# Reading an antibody interface on a MarR family regulator

A lysine on one of the target's strands meets both chains of the starting antibody, touching a VH tyrosine and pairing with a VL aspartate. The target is a MarR family transcriptional regulator from Enterobacteriaceae, possibly a single domain of it, and the binder is an Fv. All structures and binding effects here are model predictions, and experiments might show otherwise.

Target sequence: MDINKQQLQVLRRIANGEQVFQEKDGFRWSEDAGGQVCTAPVKKLVEMNLVRIAKVKGGTILRCAVTQEGSNYLKNK

Starting design: VH: QVQLVQSGAEVKKPGASVKVSCKAFGYTFTDSDIHWVRQAPGQGLEWVGWIYPGDGSTRYAQKFQGRVTMTRDTSISTAYMELSRLRSDDTAVYYCARYDYTDPTLTVSWGQGTMVTVSS VL: DIQMTQSPSSVSASVGDRVTIACQASQYIFYLLNWYQQRPGKAPQLLIYKASNLQSGVPSRFSGSGSGTDFTLTINSLQPEDFATYYCQQDFDDPLTFGGGTKLEIK

Numbering is sequential along each chain, not by an antibody scheme. Binder residues carry VH or VL, and unmarked residues belong to the target. Each round modifies the parent, the best design so far.

## Round 1: VH Tyr52→Phe + VL Tyr31→Ile

VH Tyr52 rests against Lys57 and Gly58. VL Tyr31 touches Val46 and hydrogen-bonds to the Ile53 backbone. Is the variant predicted to bind more tightly than the parent?

Result: No, far less tightly, and no reliable pose emerges. Both hydroxyls disappear, and losing the bond to Ile53 may contribute. The starting design remains the parent.

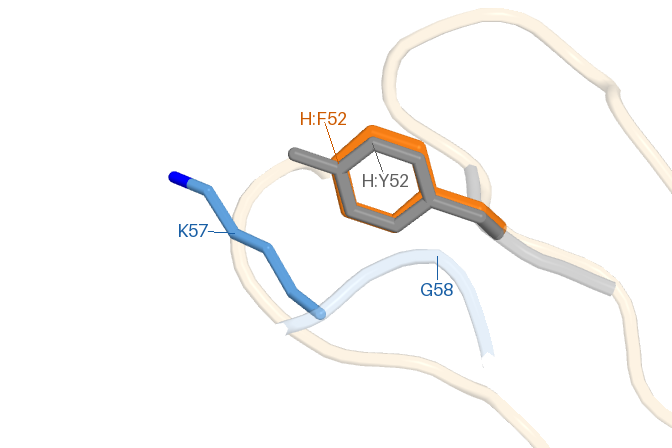
VH Tyr52→Phe overlaid on the parent's pose, with the old side chain gray, the new one orange, and target Lys57 and Gly58 blue. Each close-up shows one of several predicted models, with close polar atoms joined by dashes; some don't hold up in repeat predictions, and the text doesn't count them.

## Round 2: VL Asp91→Gly + VL Asp93→Thr

VL Asp91 holds Lys55 through packing, a salt bridge and a backbone hydrogen bond. VL Asp93 only grazes Gln22 and Lys24. Would these substitutions likely compromise the binder's hold?

Result: Yes, severely in the prediction, which cannot place the binder with confidence. Glycine has no side chain to pair with Lys55, probably the costlier change.

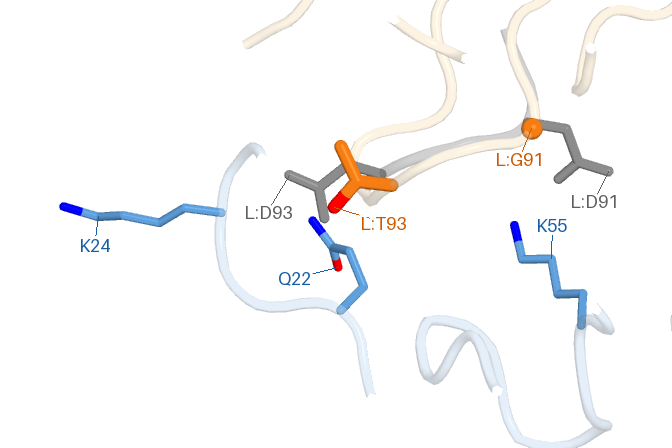
VL Asp91→Gly + VL Asp93→Thr overlaid near Gln22, Lys24 and Lys55.

## Round 3: VH Asp103→Asn + VL Tyr28→Phe

VH Asp103 forms a salt bridge with Arg52. VL Tyr28 lies against Lys43 and hydrogen-bonds to Glu47. Is predicted binding worse or better?

Result: Much worse, with no dependable pose. Both substitutions roughly preserve shape, so the missing charge, the missing hydroxyl or both are likely responsible.

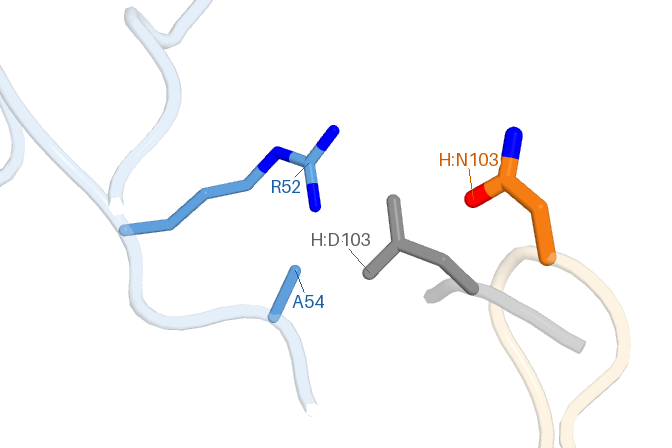
VH Asp103→Asn overlaid near Arg52 and Ala54.

## Round 4: VH Asp103→Phe + VL Phe30→Asp + VL Phe92→Tyr

VH Asp103 pairs with Arg52. VL Phe30 covers Phe27, Lys43, Val46 and Ile53, while VL Phe92 touches Gln22, Asp25 and Leu62. Would you predict a stronger or weaker binder?

Result: Far weaker, as modelled, and its placement is uncertain. Removing a salt bridge and pushing a charge into a largely hydrophobic patch could each hurt.

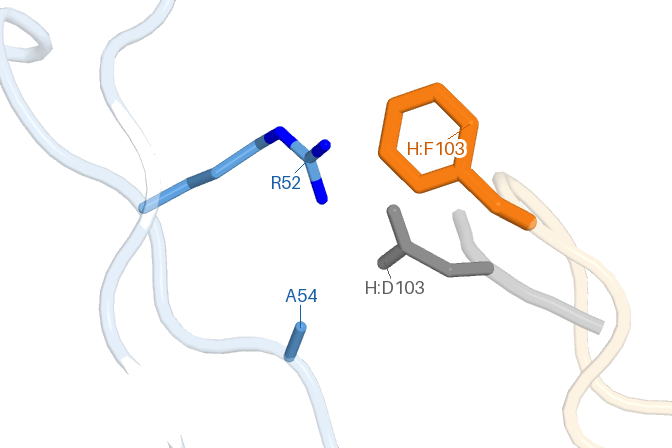
VH Asp103→Phe overlaid near Arg52 and Ala54.

## Round 5: VL Phe30→Asp + VL Tyr31→Ile

Both original rings contact Val46 and Ile53, the tyrosine reaching the latter through a hydrogen bond. Would you expect replacing them to destabilise the complex?

Result: Yes, a large destabilisation is predicted, leaving no clear pose. Aspartate is costly to bury and isoleucine's side chain cannot hydrogen-bond, so both may suit this surface poorly.

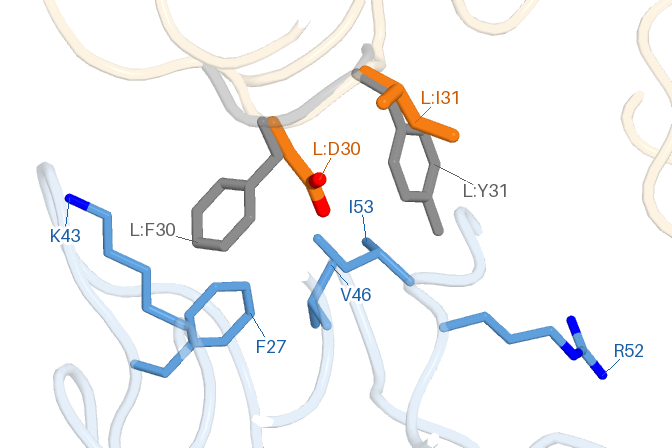
VL Phe30→Asp + VL Tyr31→Ile overlaid near Phe27, Lys43, Val46 and Ile53.

## Round 6: VH Asp31→Tyr + VH Asp103→Trp

VH Asp31 just brushes Lys57, while VH Asp103 pairs with Arg52. Do aromatics here leave the design binding better or worse than the parent?

Result: Much worse, by prediction, with no trustworthy pose. Tryptophan can stack against arginine, but nothing suggests that this makes up for the lost negative charges.

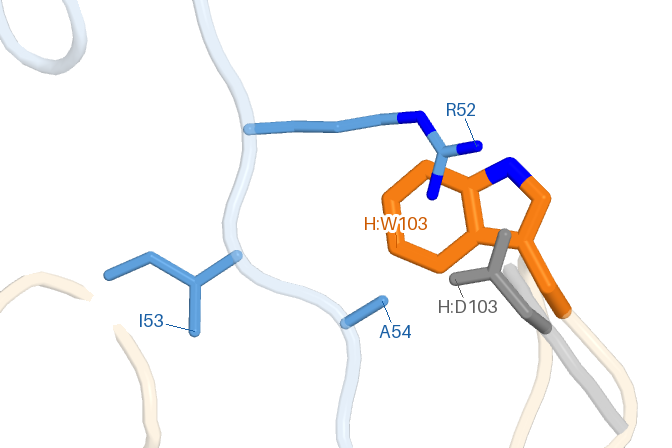
VH Asp103→Trp overlaid near Arg52, Ile53 and Ala54.

## Round 7: VH Arg59→Met + VH Asp103→Tyr

VH Arg59 scarcely reaches Thr60, and VH Asp103 supplies the salt bridge to Arg52. Is this variant expected to bind more tightly than the parent?

Result: No, it is predicted to bind far less tightly, and its pose is unresolved. Asparagine, phenylalanine, tryptophan and tyrosine at VH 103 all accompany large setbacks. None is tested alone, but together they suggest that Arg52 needs an acidic partner.

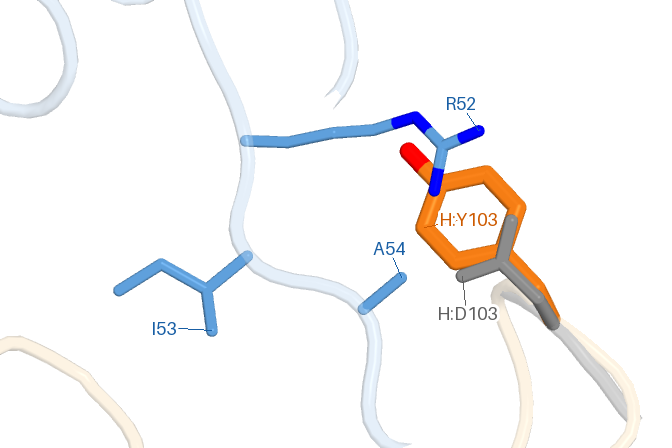
VH Asp103→Tyr overlaid near Arg52, Ile53 and Ala54.

## Round 8: VL Phe92→Trp + VL Leu96→Tyr

VL Phe92 sits against Gln22, Asp25 and Leu62, and VL Leu96 grazes Lys55. Would enlarging these CDR-L3 residues likely compromise the hold?

Result: Unlikely; the predicted hold tightens, and this variant becomes the parent. VL Trp92 contacts Gln22, Gly26, Phe27 and Leu62, hydrogen-bonds to the Lys24 backbone, and bonds to Gln22 through its own backbone. VL Tyr96 hydrogen-bonds to Lys55 and the Gly59 backbone, while VH Asp33 gains packing against Gly58. Both new rings offer surface plus a hydrogen-bond donor, so either could explain the gain.

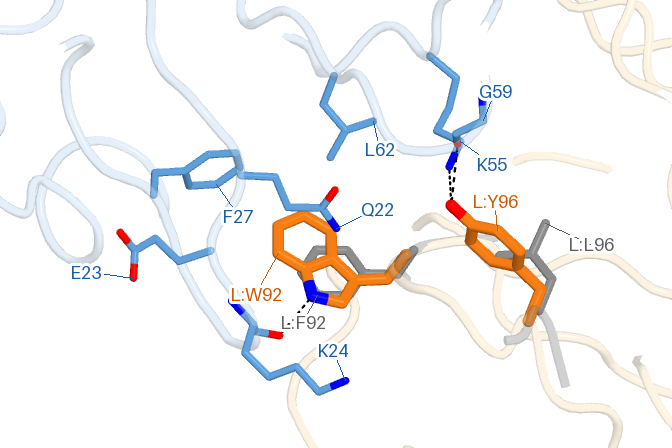
VL Phe92→Trp + VL Leu96→Tyr with Gln22, Lys24, Phe27, Lys55, Gly59 and Leu62.

## Round 9: VL Leu32→Tyr + VL Trp92→Gln

VL Leu32 touches Ile53, and VL Trp92 lies along the stretch from Gln22 to Phe27. Is computed binding worse or better with these substitutions?

Result: Much worse, without a convincing pose. Glutamine can hydrogen-bond but probably cannot replace the indole's broad face, and tyrosine may crowd Ile53.

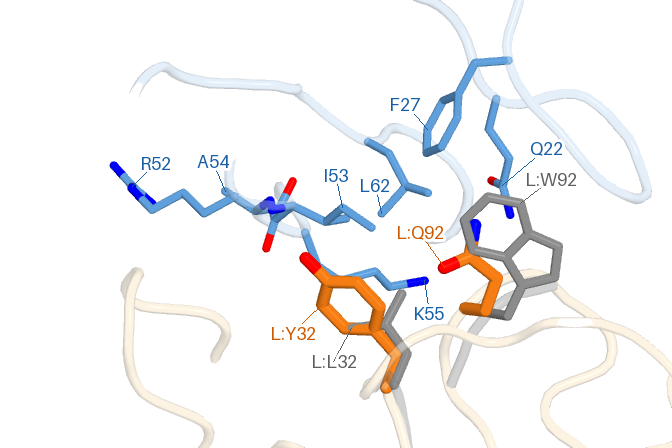
VL Leu32→Tyr + VL Trp92→Gln overlaid near Gln22, Phe27, Ile53 and Leu62.

## Round 10: VH Trp50→Gln + VL Gln55→Glu

VH Trp50 leans on Gly58, Gly59 and Thr60, while VL Gln55 has no lasting target contact. Would you call the variant a stronger or weaker binder?

Result: Stronger, by prediction, and both substitutions carry forward. VH Gln50 hydrogen-bonds to Thr60 and the Gly59 backbone. VL Trp92 adds contact with Asp25 and VL Tyr96 with Thr60, although the hydrogen bonds from VH Asp33 to Gly58 and VL Tyr96 to Gly59 disappear. A glycine-rich loop exposes its backbone, which may suit a slim polar partner. VL Glu55 makes no steady contact, but its charge might help against this basic site.

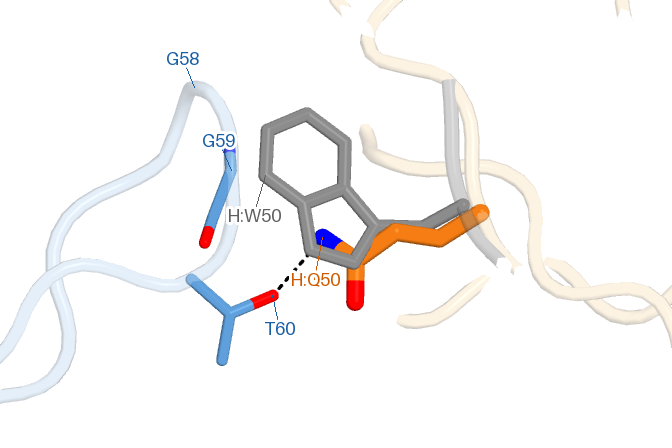
VH Trp50→Gln with Gly58, Gly59 and Thr60.

## Round 11: VL Phe30→Val + VL Trp92→Ser

Both rings touch Phe27, with VL Phe30 also reaching Lys43, Val46 and Ile53, and VL Trp92 the Lys24 loop. Would you expect the substitutions to destabilise the complex?

Result: Yes, the modelled complex is greatly destabilised and has no reliable pose. The smaller side chains probably leave the surface around Phe27 uncovered.

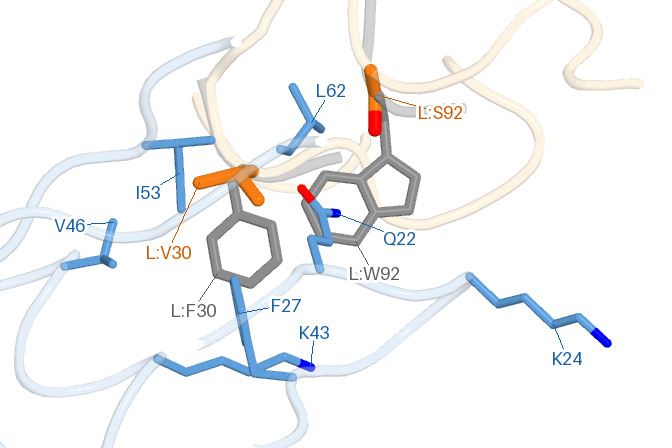
VL Phe30→Val + VL Trp92→Ser with Gln22, Phe27, Val46, Ile53 and Leu62.

## Round 12: VH Gln50→Ile + VL Tyr31→Phe

VH Gln50 hydrogen-bonds to Gly59 and Thr60, and VL Tyr31 touches Val46 while bonding to the Ile53 backbone. Does this pair leave binding better or worse than the parent's?

Result: Far worse in the prediction, with placement uncertain. Neither new side chain can hydrogen-bond, which suggests that polar contacts matter at one or both positions.

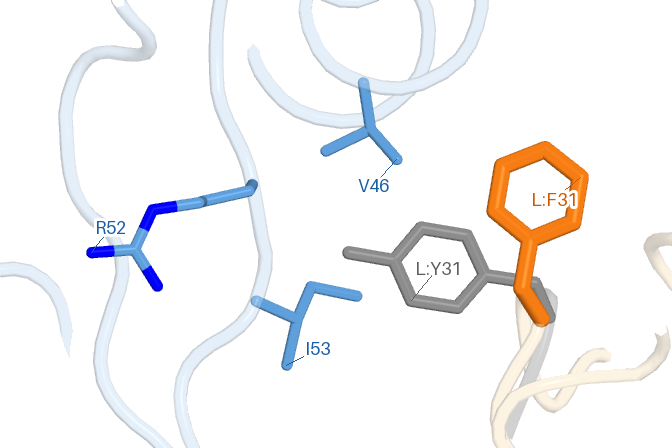
VL Tyr31→Phe overlaid near Val46, Arg52 and Ile53.

## Round 13: VL Trp92→Leu + VL Tyr96→Leu

VL Trp92 engages Gln22, Lys24 through Phe27, and Leu62, while VL Tyr96 touches Thr60. Is the double leucine variant predicted to bind more tightly?

Result: No, much less tightly. VL Leu92 reaches only Gln22, and VL Leu96 has no steady contact. VH Asp33 regains its bond to Gly58, apparently too little to offset the lost rings.

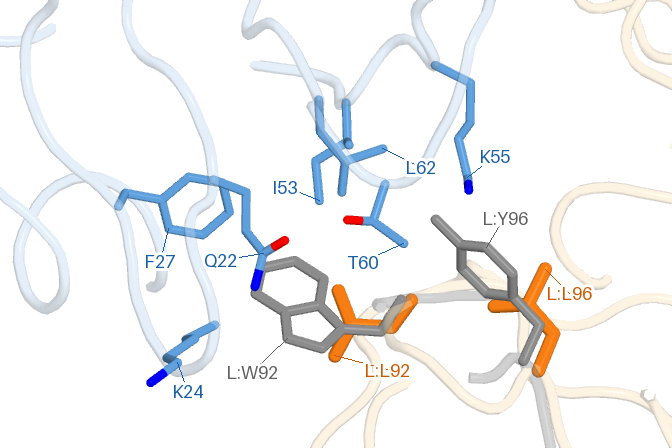
VL Trp92→Leu + VL Tyr96→Leu with Gln22, Lys24, Phe27, Thr60 and Leu62.

## Round 14: VH Asp33→Thr + VH Asp55→His + VH Pro104→Asp

In this parent, VH Asp33 hydrogen-bonds to the Gly59 backbone, VH Asp55 has no persistent contact, and VH Pro104 skims Arg52. Would these substitutions likely compromise the hold?

Result: Unlikely; the computed hold tightens, giving a new parent. VH Thr33 bonds to the Gly58 backbone through both its backbone and side chain. VH Asp104 lies against Arg52 and takes over the salt bridge from VH Asp103, while VH His55 makes no steady contact.

Elsewhere, VH Tyr52 gains contact with Thr60 and VH Tyr101 with Gly59, while VL Tyr28 loses its bond to Glu47 and VL Tyr96 leaves Thr60. A better-placed acid and a closer fit to the glycine loop are both plausible causes.

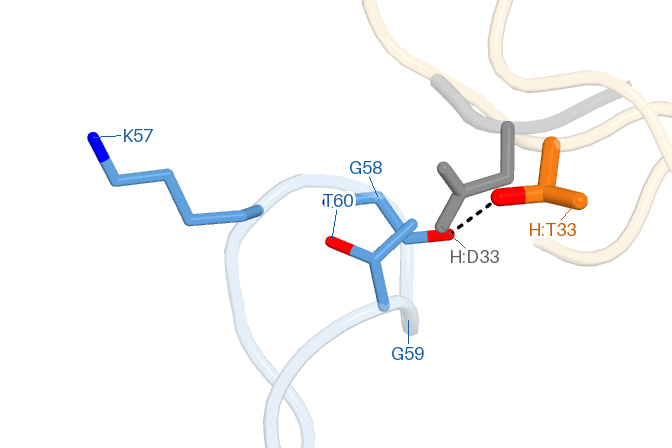
VH Asp33→Thr with Lys57, Gly58, Gly59 and Thr60.

## Round 15: VH Asp104→Asn + VL Leu32→Asp

VH Asp104 pairs with Arg52, and VL Leu32 now touches Ile53 and Leu62. Is predicted binding worse or better with the charge relocated?

Result: Much worse, and no dependable pose is found. Net charge is unchanged, so location probably matters: Arg52 loses its partner while a hydrophobic patch is offered an acid.

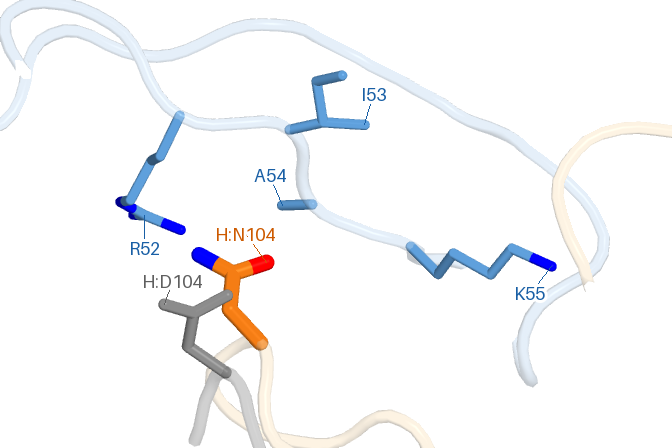
VH Asp104→Asn overlaid near Arg52, Ile53, Ala54 and Lys55.

## Round 16: VL Tyr31→Ile + VL Trp92→Tyr

VL Tyr31 covers Val46 and Ile53 and bonds to the latter's backbone. VL Trp92 similarly combines packing with a bond to the Lys24 backbone. Would you expect a stronger or weaker binder?

Result: Far weaker, as computed, with no clear pose. Every variant carrying VL Ile31 fares badly, though here tyrosine may also fail to match the indole's geometry.

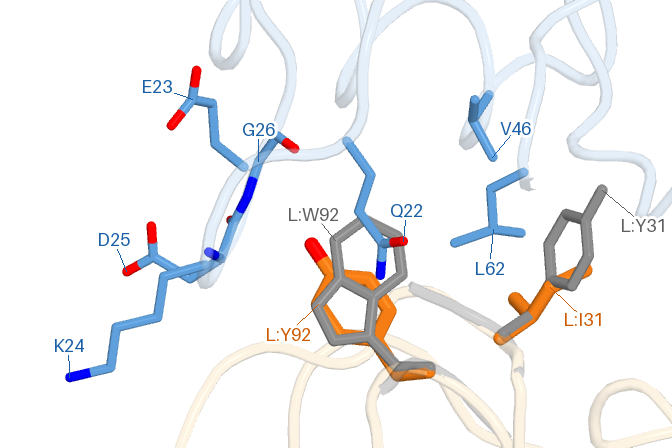
VL Tyr31→Ile + VL Trp92→Tyr overlaid near Gln22, Lys24, Val46 and Leu62.

## Round 17: VH Thr33→Asp + VL Trp92→Phe + VL Tyr96→Leu

VH Thr33 bonds to Gly58, VL Trp92 spans the Lys24 loop, and VL Tyr96 merely brushes Lys55. Would you expect restoring the starting residues to destabilise the complex?

Result: Yes, a large destabilisation is predicted, so the parent stays. VL Phe92 touches Gln22, Asp25 and Leu62 without hydrogen bonds, VH Asp33 keeps only a side-chain bond to Gly58, and VL Leu96 grazes Lys55. VL Asp94 gains contact with Thr60, but VH Tyr52 loses Thr60 and VH Tyr101 loses Gly59. A looser fit to both target loops is the likely reason.

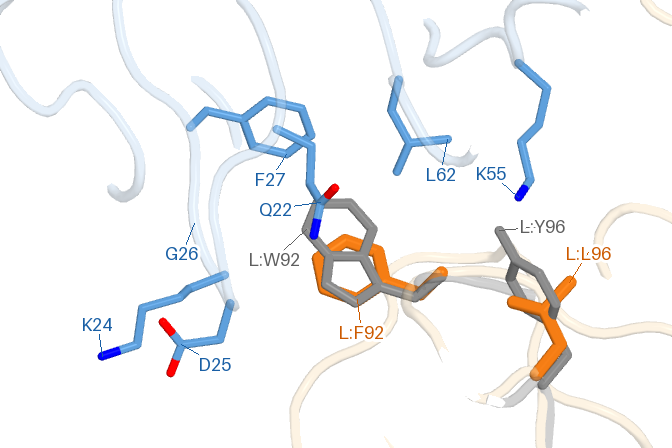
VL Trp92→Phe + VL Tyr96→Leu with Gln22, Lys24, Asp25, Phe27, Lys55 and Leu62.

## The substitutions carried forward

The best design comes from round 14 and is predicted to bind far better than the start, with a confidently modelled interface. It carries VH Asp33→Thr + VH Trp50→Gln + VH Asp55→His + VH Pro104→Asp + VL Gln55→Glu + VL Phe92→Trp + VL Leu96→Tyr.

Final design: VH: QVQLVQSGAEVKKPGASVKVSCKAFGYTFTDSTIHWVRQAPGQGLEWVGQIYPGHGSTRYAQKFQGRVTMTRDTSISTAYMELSRLRSDDTAVYYCARYDYTDDTLTVSWGQGTMVTVSS VL: DIQMTQSPSSVSASVGDRVTIACQASQYIFYLLNWYQQRPGKAPQLLIYKASNLESGVPSRFSGSGSGTDFTLTINSLQPEDFATYYCQQDWDDPYTFGGGTKLEIK

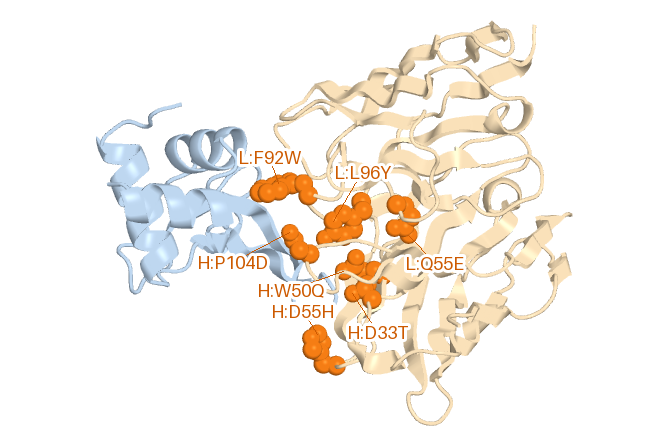
The final complex, with the target pale blue, the binder pale orange, and side chains that differ from the start as orange spheres.

## What this target wants

Because every round combines substitutions, preferences at single positions are inferences. The predictions favor broad hydrophobic cover over Phe27, Val46, Ile53 and Leu62, supplied by VL Phe30, VL Tyr31, VL Leu32 and VL Trp92. The tyrosine and tryptophan also hydrogen-bond to the target's backbone.

They also favor an acid beside each of the basic strand residues Lys55 and Arg52: VL Asp91 for the lysine, and VH Asp104, succeeding VH Asp103, for the arginine. The loop from Lys57 to Gly59 appears to suit a small hydrogen-bonding partner, VH Thr33, accompanied by VH Tyr52 and VH Tyr101. VH Gln50 and VL Tyr96 arrive with predicted gains but are not main contacts in the final interface.

The predictions argue against leaving Arg52 or Lys55 unpaired, putting acids at VL 30 or VL 32, shrinking the rings at VL 30 or VL 92, and stripping away polar groups that reach the target's backbone.